# Designing a minibinder against a perlucin-like protein

The binder covers a mixed patch on a perlucin-like protein from scallops (Pectinidae): one face of a helix, a neighbouring strand and the loops around them. Nonpolar side chains line part of the helix face, with charged and polar groups nearby. The binder, 84 residues long, meets this surface mainly with its first two helices.

Target sequence: MWKYVFTIACLHNLVSVYCQTGSCRDGYTRHANSCYRFHHVELSWPESVTFCKATGSYLVRVETEAEHDFLKLKAKEMLGTYPLYSFWIGATDAVENGKWLWADILTRLVYTKWALGQPNNSPGEDCAGLYYQGGYDFGDWVCRTLLHPICEADLQVQGETVIG

Starting binder: NKKREKIEIEFAKYKLKFFDIFQEFVKKHGGSSDKSEDLLEEFLKKAVKFIKFLKNNEDADDDEIEEEFEEFKKDYKKYKKLLQ

The predicted pose of the binder on its target:
């Protein structure tokens, strides 16, 4: 009985195998197996890292074209209400110039899509974001620049507390 | 300007202390929530307001800077109280 109920619910929901067992906490939007929250506060890149961590999240990793396309769509939806925003993502080349890493897991970026003329790799432009004038493709900035963080979080299992 | 530098250092300390307060709230309640994340974001917007005041008012005298900093400290106390 339980097997059939679970299977039917997942078949009606075109979401991943987690459709019955995991969810995003309030304020986060689900896409595939991740949860995302766009923020209206402007922060430096290091403050954005800290902000996401403090809320049990991490500064977003853009790991696939599908994920990137979703983020572009959400960014465009926000523009209808707010000034033109660029957004911080969790990538930096501060350890070795020109070698971009996801800062929270210290792994090289595999997927990249830089806006035209980006990255410009000027000294001190060691932090990456979604560039609104580049159609939300990647750009690099001085890390002190105030941009808007996108926080990403794991799905919550029923009754499980998010660990920060 | 030594007064301005002193206020900027104090301001940075208030921001760090607020993150500590927020983290203690998160531990106490077993995680963050939509409402607690909103409170943190609203406080940080007040902090950004002060940063932009300093950037946009390089000619401000010590009294003007101190007055704006007192407004920020009122906001800090308000949001601290909501998390305690």
């Amino acid at each position: 009985m339980w097997k059939y109920v679970f299977t039917i619910a997942c078949l009606h929901n075109l979401v991943s195998v987690y459709c019955q067992t995991g969810s995003c906490r309030d304020g986060y939007t689900r896409h595939a197996n991740s949860c995302y929250r766009f923020h209206h506060v402007e922060l430096s890149w290091p403050e954005s890292v800290t902000f996401c961590k403090a809320t049990g999240s991490y500064l977003v990793r853009v790991e696939t074209e599908a994920e990137h396309d979703f983020l572009k769509l959400k960014a465009k939806e926000m523009l209808g209400t707010y000034p033109l925003y660029s957004f911080w993502i969790g990538a930096t080349d501060a350890v070795e110039n020109g070698k971009w890493l996801w800062a929270d897991i210290l792994t090289r970026l595999v997927y990249t899509k830089w806006a035209l003329g980006q990255p410009n790799n000027s000294p001190g432009e060691d932090c990456a974001g979604l560039y609104y004038q580049g159609g939300y493709d990647f750009g690099d900035w001085v890390c002190r620049t105030l941009l808007h963080p996108i926080c990403e979080a794991d799905l919550q299992v029923q009754g499980e507390t998010v660990i920060g | 300007n030594k007064k301005r530098e002193k206020i900027e250092i104090e301001f940075a300390k208030y921001k760090l202390k607020f993150f500590d307060i927020f983290q203690e709230f998160v531990k106490k309640h077993g995680g963050s929530s939509d409402k607690s994340e909103d409170l943190l974001e609203e406080f940080l917007k007040k902090a950004v307001k002060f940063i932009k005041f300093l950037k946009n008012n390089e000619d401000a005298d010590d009294d003007e800077i101190e007055e704006e900093f007192e407004e920020f400290k009122k906001d800090y106390k308000k949001y601290k109280k909501l998390l305690q």

All structures and effects on binding here are computed, reflecting how a structure prediction model judges the interface, and none is measured. Each step makes one or two swaps in the incumbent, the best binder so far, and is compared with it.

## Step 1: K15E

In the presence of K15E, predicted binding to the target appears greatly diminished. Lys15, on the binder's first helix, forms a salt bridge with the target's Glu47. With glutamate there, the model finds no reliable placement for the binder. The likely reason is that the swap turns an attractive pair into two neighbouring negative charges. Lys15 stays.

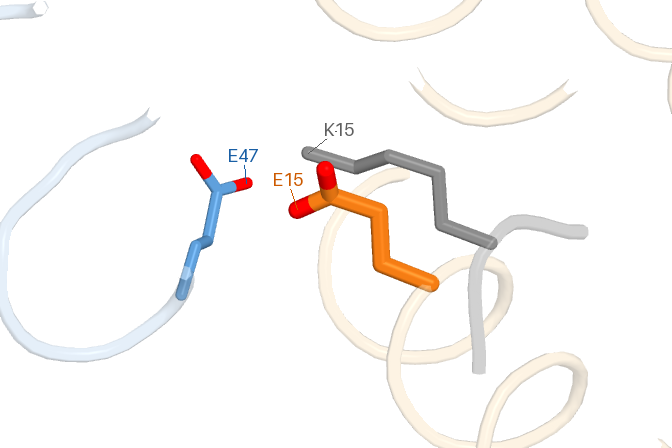
K15E beside the target's Glu47, with the old side chain gray, the new one orange and the target's residues blue. Each close-up shows one of several predicted models, with close polar atoms joined by dashes; the text goes by what most predictions agree on, which may be fewer bonds.

## Step 2: E41M

With E41M, modelled binding weakens sharply. Glu41, on the binder's second helix, hydrogen-bonds to the target's His39 and to the backbone of His40 and Val41, while resting against His39, Val41 and Phe51. The variant cannot be positioned with confidence. Methionine offers similar length but no carboxylate, which suggests that this site needs the hydrogen bonds as well as the bulk. Glu41 stays.

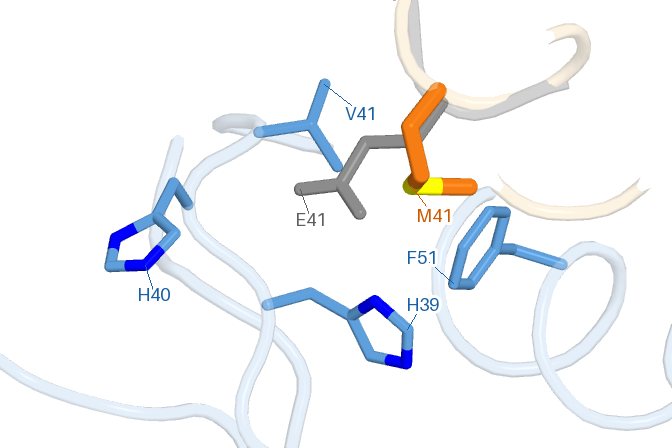
E41M laid onto the earlier design's pose, with the target's His39, His40, Val41 and Phe51.

## Step 3: D34L

If the binder takes on D34L, its predicted engagement with the target will likely be much enhanced. Asp34, early in the second helix, forms a salt bridge with the target's Arg37 but also lies against the target's Asp26. Leucine keeps the Asp26 contact and gives up the bridge. The binder's Ser32 also loses a hydrogen bond to the target's Thr55 backbone, and its Glu37 loses contact with the target's Tyr28.

Why a gain despite these losses? Plausibly, relieving the repulsion between two aspartates outweighs them. This variant becomes the incumbent.

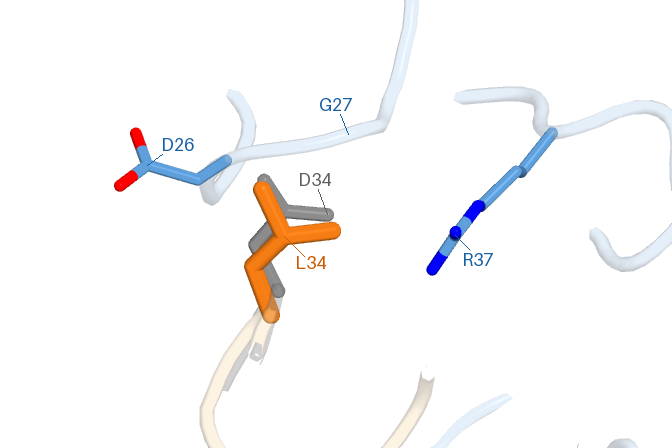
D34L with the target's Asp26, Gly27 and Arg37.

## Step 4: K28R

Due to K28R, the computed interaction is essentially undisturbed. Position 28, on the binder's first helix, makes no lasting target contact as either lysine or arginine. The swap also conserves the charge, so there is little for the target to sense. It is not kept.

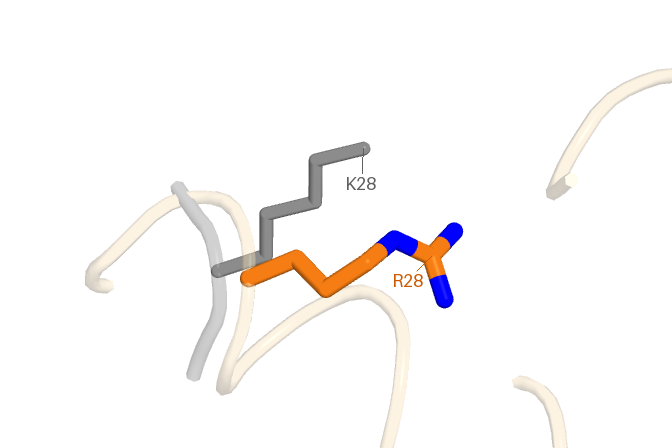
K28R, with no target residue close enough to be drawn.

## Step 5: S32A and D38V

In the presence of S32A and D38V, predicted binding appears severely diminished. In the binder's loop, Ser32 only grazes the target's Thr55, whereas alanine packs against it. On the second helix, Asp38 forms a salt bridge with the target's Arg37, which valine merely brushes. The binder's Glu41 picks up a bridge to that arginine but loses its hold on the target's His39.

The disturbed polar network is a plausible cause, though neither swap is tested alone. Both are dropped.

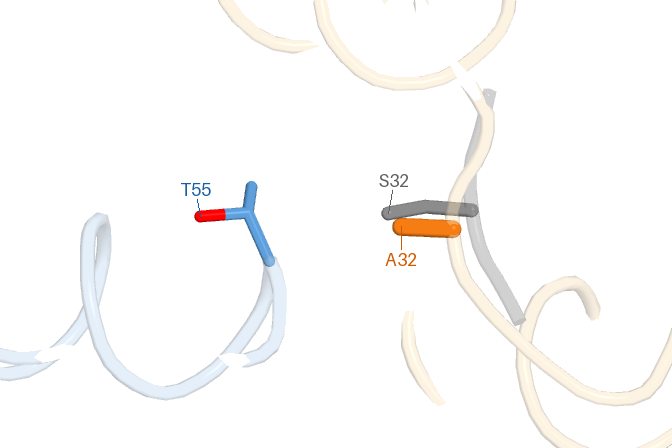
S32A beside the target's Thr55.

## Step 6: S32V and L44F

With S32V and L44F, predicted binding improves. Valine in the binder's loop turns a glancing contact with the target's Thr55 into real packing. On the second helix, Phe44 lies against the target's Leu43 and Phe51, as leucine does, but presents a broader nonpolar face. The binder's Glu37 also regains its hydrogen bond and packing with the target's Tyr28 and now touches His39.

Fuller packing may explain the gain, but the credit cannot be divided between the swaps. Both enter the incumbent.

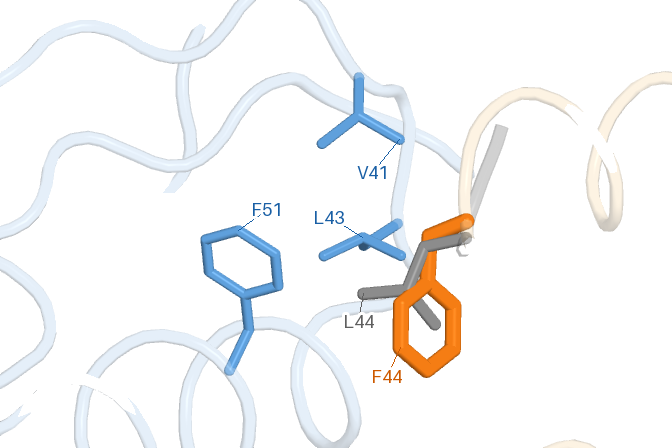
L44F with the target's Val41, Leu43 and Phe51.

## Step 7: L40F and E41K

If the binder takes on L40F and E41K, its engagement is predicted to be badly impaired. In the incumbent, Leu40 rests on the target's Phe51, and Glu41 has both its hydrogen bonds and a salt bridge to the target's Arg37. The variant settles in a different pose: Phe40 meets the target's Trp45, Pro46 and Val49, while Lys41 pairs with Asp126 and touches Ala94 and Cys143.

Reversed charge and extra bulk could each spoil the original fit, and new contacts elsewhere do not appear to compensate. Neither swap is kept.

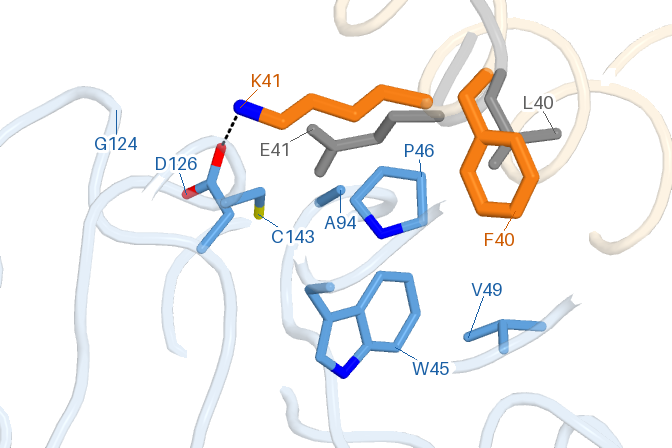
E41K and L40F, with the old binder laid onto the new pose, near the target's Trp45, Pro46, Val49, Ala94, Asp126 and Cys143.

## Step 8: F19A and E37R

Due to F19A and E37R, the modelled interaction is deeply undermined. The binder's Phe19, on the first helix, covers the target's Thr50, Phe51 and Ala54. Its Glu37, on the second, bridges to the target's Arg25 and Arg37 and hydrogen-bonds to Tyr28. No dependable pose emerges for the variant.

Alanine removes a large nonpolar surface, and arginine brings positive charge toward two target arginines, so either swap might be enough. The incumbent stands.

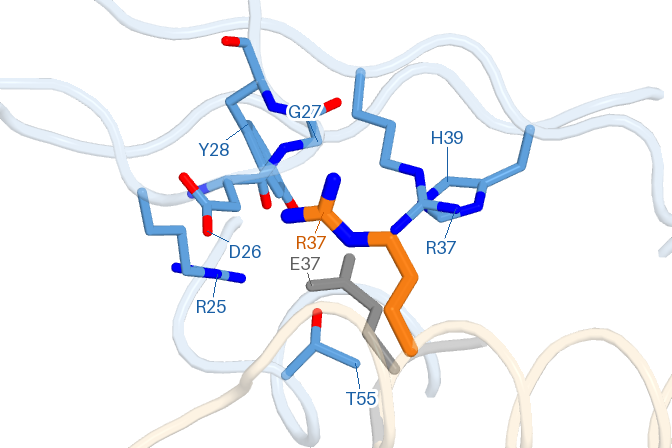
E37R laid onto the earlier design's pose, with target residues including Arg25, Tyr28, Arg37, His39 and Thr55.

## Step 9: E37L and K45G

In the presence of E37L and K45G, computed binding appears diminished. Leucine at binder position 37 still touches the target's Arg37 and Thr55 but cannot form the salt bridges or the hydrogen bond. Lys45, on the second helix, lies along the target's His40 and Val41, whereas glycine scarcely reaches Val41. The binder's Glu41 also loses its hydrogen bonds to the backbone of those two residues.

Lost polar contacts and glycine's tendency to loosen a helix may both contribute. The pair is discarded.

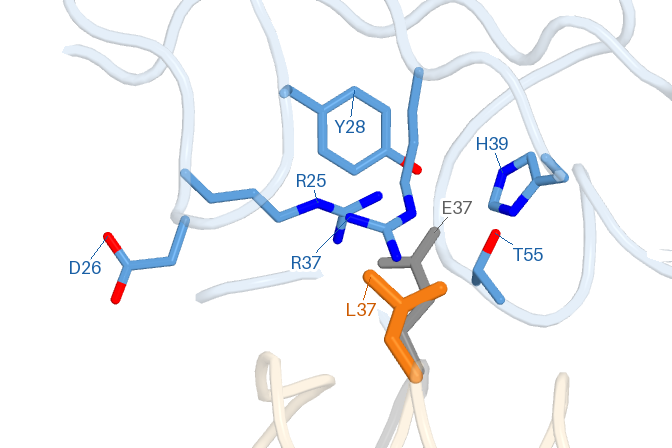
E37L with target residues including Arg25, Tyr28, Arg37, His39 and Thr55.

## Step 10: F22Q and K45R

With F22Q and K45R, predicted binding weakens greatly. Phe22, on the binder's first helix, spans the target's Ala54 and Thr55, while glutamine reaches only Ala54. Arginine at binder position 45 keeps the target's Val41 but loses His40. The binder's Val32 gains a contact with the target's Arg25, and its Glu37 stops packing against Tyr28 and His39.

Trading an aromatic ring for a polar amide probably thins the nonpolar cover, although the arginine may share the blame. Neither is kept.

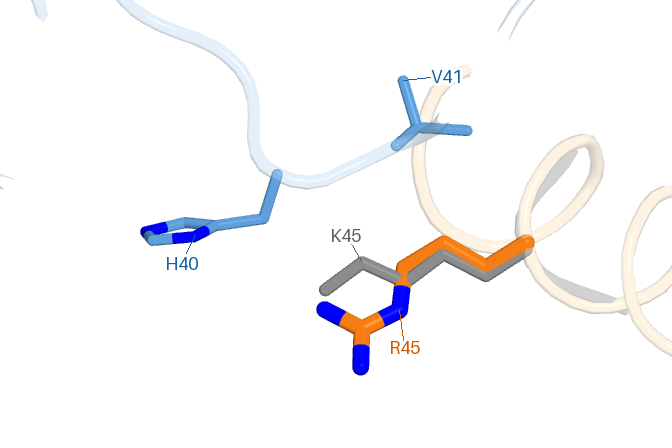
K45R beside the target's His40 and Val41.

## Step 11: L40I and F44H

If the binder takes on L40I and F44H, its modelled engagement will likely be heavily impaired. The binder's Leu40 and Phe44 sit one helical turn apart and both press on the target's Phe51, with Phe44 also reaching Leu43. The variant has no trustworthy pose.

Isoleucine branches closer to the backbone than leucine, and histidine is more polar than phenylalanine. This nonpolar cluster may be sensitive to shape, polarity or both. The incumbent is unchanged.

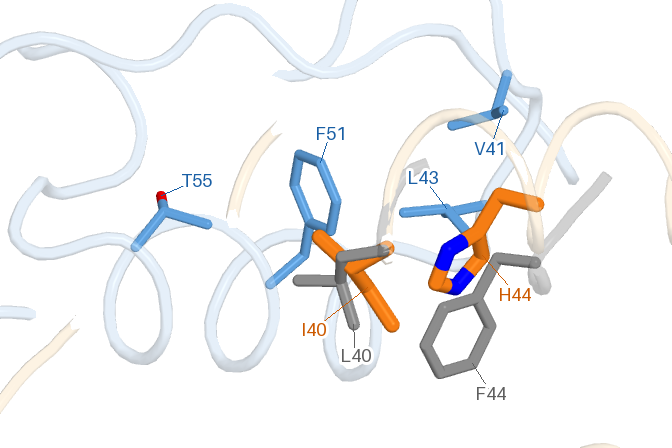
F44H and L40I with the target's Val41, Leu43, Phe51 and Thr55.

## Step 12: K2P and F18M

Due to K2P and F18M, the predicted interaction is reinforced. Both positions belong to the binder's first helix, and neither holds a steady contact with the target before or after. The contacts therefore do not explain the gain, though an indirect effect on the binder's own fold is possible. Both swaps join the incumbent.

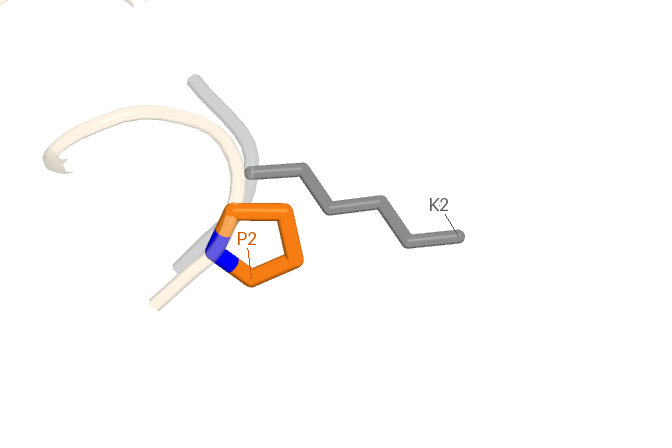
K2P, with no target residue near enough to be drawn.

## Step 13: L16Q and E66Q

In the presence of L16Q and E66Q, predicted binding appears largely unaffected. Position 16 is on the binder's first helix and position 66 on its third. Neither the old residues nor the glutamines engage the target consistently, which may be why the changes in polarity and charge are tolerated. The swaps are not carried forward.

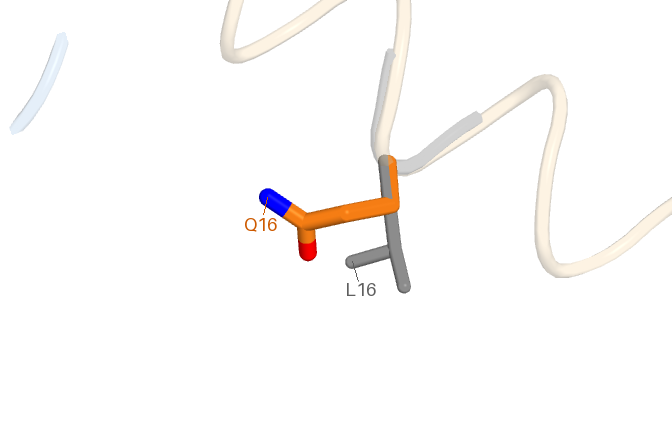
L16Q, with no target residue within drawing range.

## Step 14: Q23H and I51Q

With Q23H and I51Q, modelled binding holds about steady. Gln23, on the binder's first helix, touches the target's Ala54, a contact that histidine does not maintain. On the second helix, Ile51 just skims the target's Leu146, and glutamine packs against it. Meanwhile the binder's Val48 loses contact with the target's Glu42. These changes may be minor, or they may cancel. The incumbent stays.

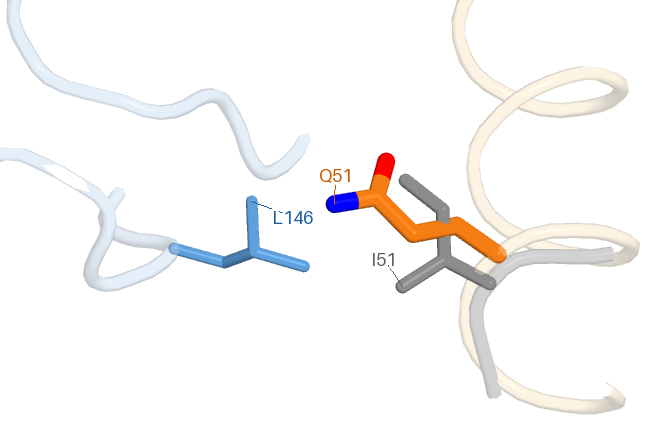
I51Q beside the target's Leu146.

## Step 15: I51Q and E68Q

If the binder takes on I51Q and E68Q, its predicted engagement will likely be preserved. The binder's Gln51 again gains the target's Leu146 while its Val48 lets go of the target's Glu42. Position 68, on the third helix, has no regular target partner in either form. Two similar results suggest that I51Q is an even trade, and that losing the Gln23 contact in step 14 costs little. Neither swap is adopted.

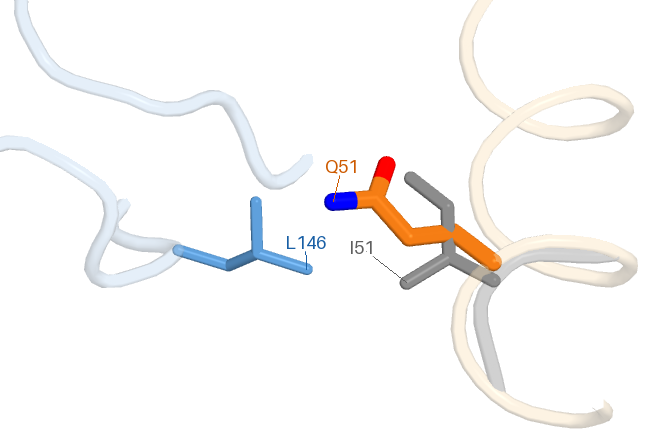
I51Q in this variant, with the target's Leu146.

## Step 16: L34F

Due to L34F, the computed interaction is undermined. The binder's Leu34 rests on the target's Asp26, and phenylalanine extends that contact to Gly27. Both side chains avoid the charge repulsion proposed in step 3, so the difference may lie in shape, with a rigid ring fitting this loop less well despite touching more of it. Leu34 stays.

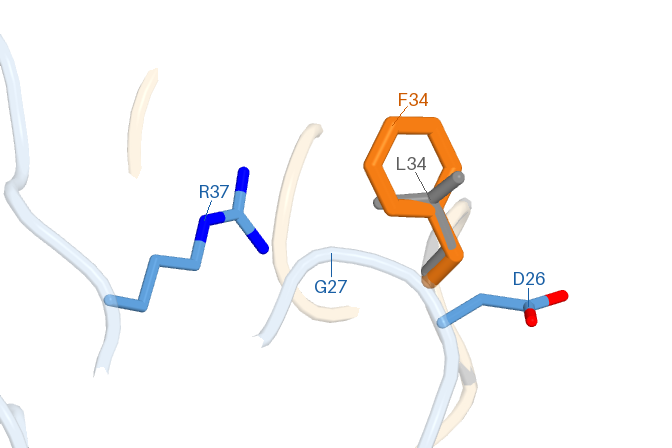
L34F with the target's Asp26, Gly27 and Arg37.

## What this target wants from a binder

The best design is the incumbent from step 12, carrying K2P, F18M, S32V, D34L and L44F. Its interface is modelled with confidence, and it is predicted to bind far better than the starting binder.

Final binder: NPKREKIEIEFAKYKLKMFDIFQEFVKKHGGVSLKSEDLLEEFFKKAVKFIKFLKNNEDADDDEIEEEFEEFKKDYKKYKKLLQ

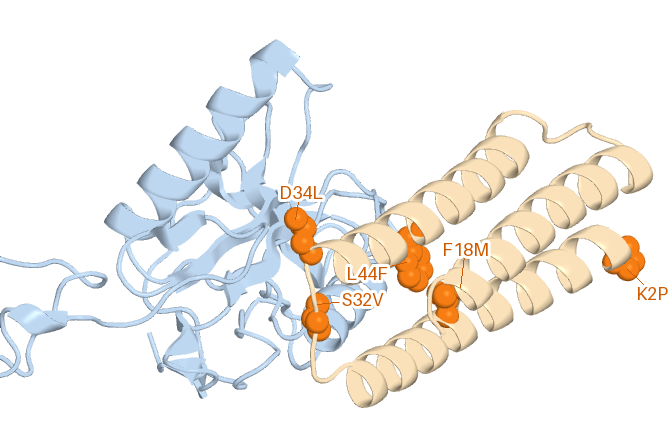
The final complex, with the target pale blue, the binder pale orange and the side chains that differ from the start as orange spheres.

The predictions favor nonpolar cover over the target's Leu43, Phe51, Ala54 and Thr55, supplied by the binder's Phe19, Phe22, Val32, Leu40 and Phe44. Evidence for these positions comes from paired swaps, so their individual weights are uncertain.

Around that cover, the predictions favor matched polar partners. The clearest cases are the binder's Lys15, facing the target's Glu47, and its Glu41, hydrogen-bonding to the target's His39 and the adjoining backbone. Paired swaps also support acids at binder positions 37 and 38, toward the target's arginines, and lysine at 45, along its His40 and Val41. Beside the target's Asp26, leucine at binder position 34 is preferred to either aspartate or phenylalanine.

The changes to avoid, by these predictions, are placing like charges together, replacing hydrogen-bonding acids with nonpolar groups, and shrinking the central aromatic residues or making them polar. An added contact is not enough on its own: the side chain's charge and shape must also suit the surface it meets.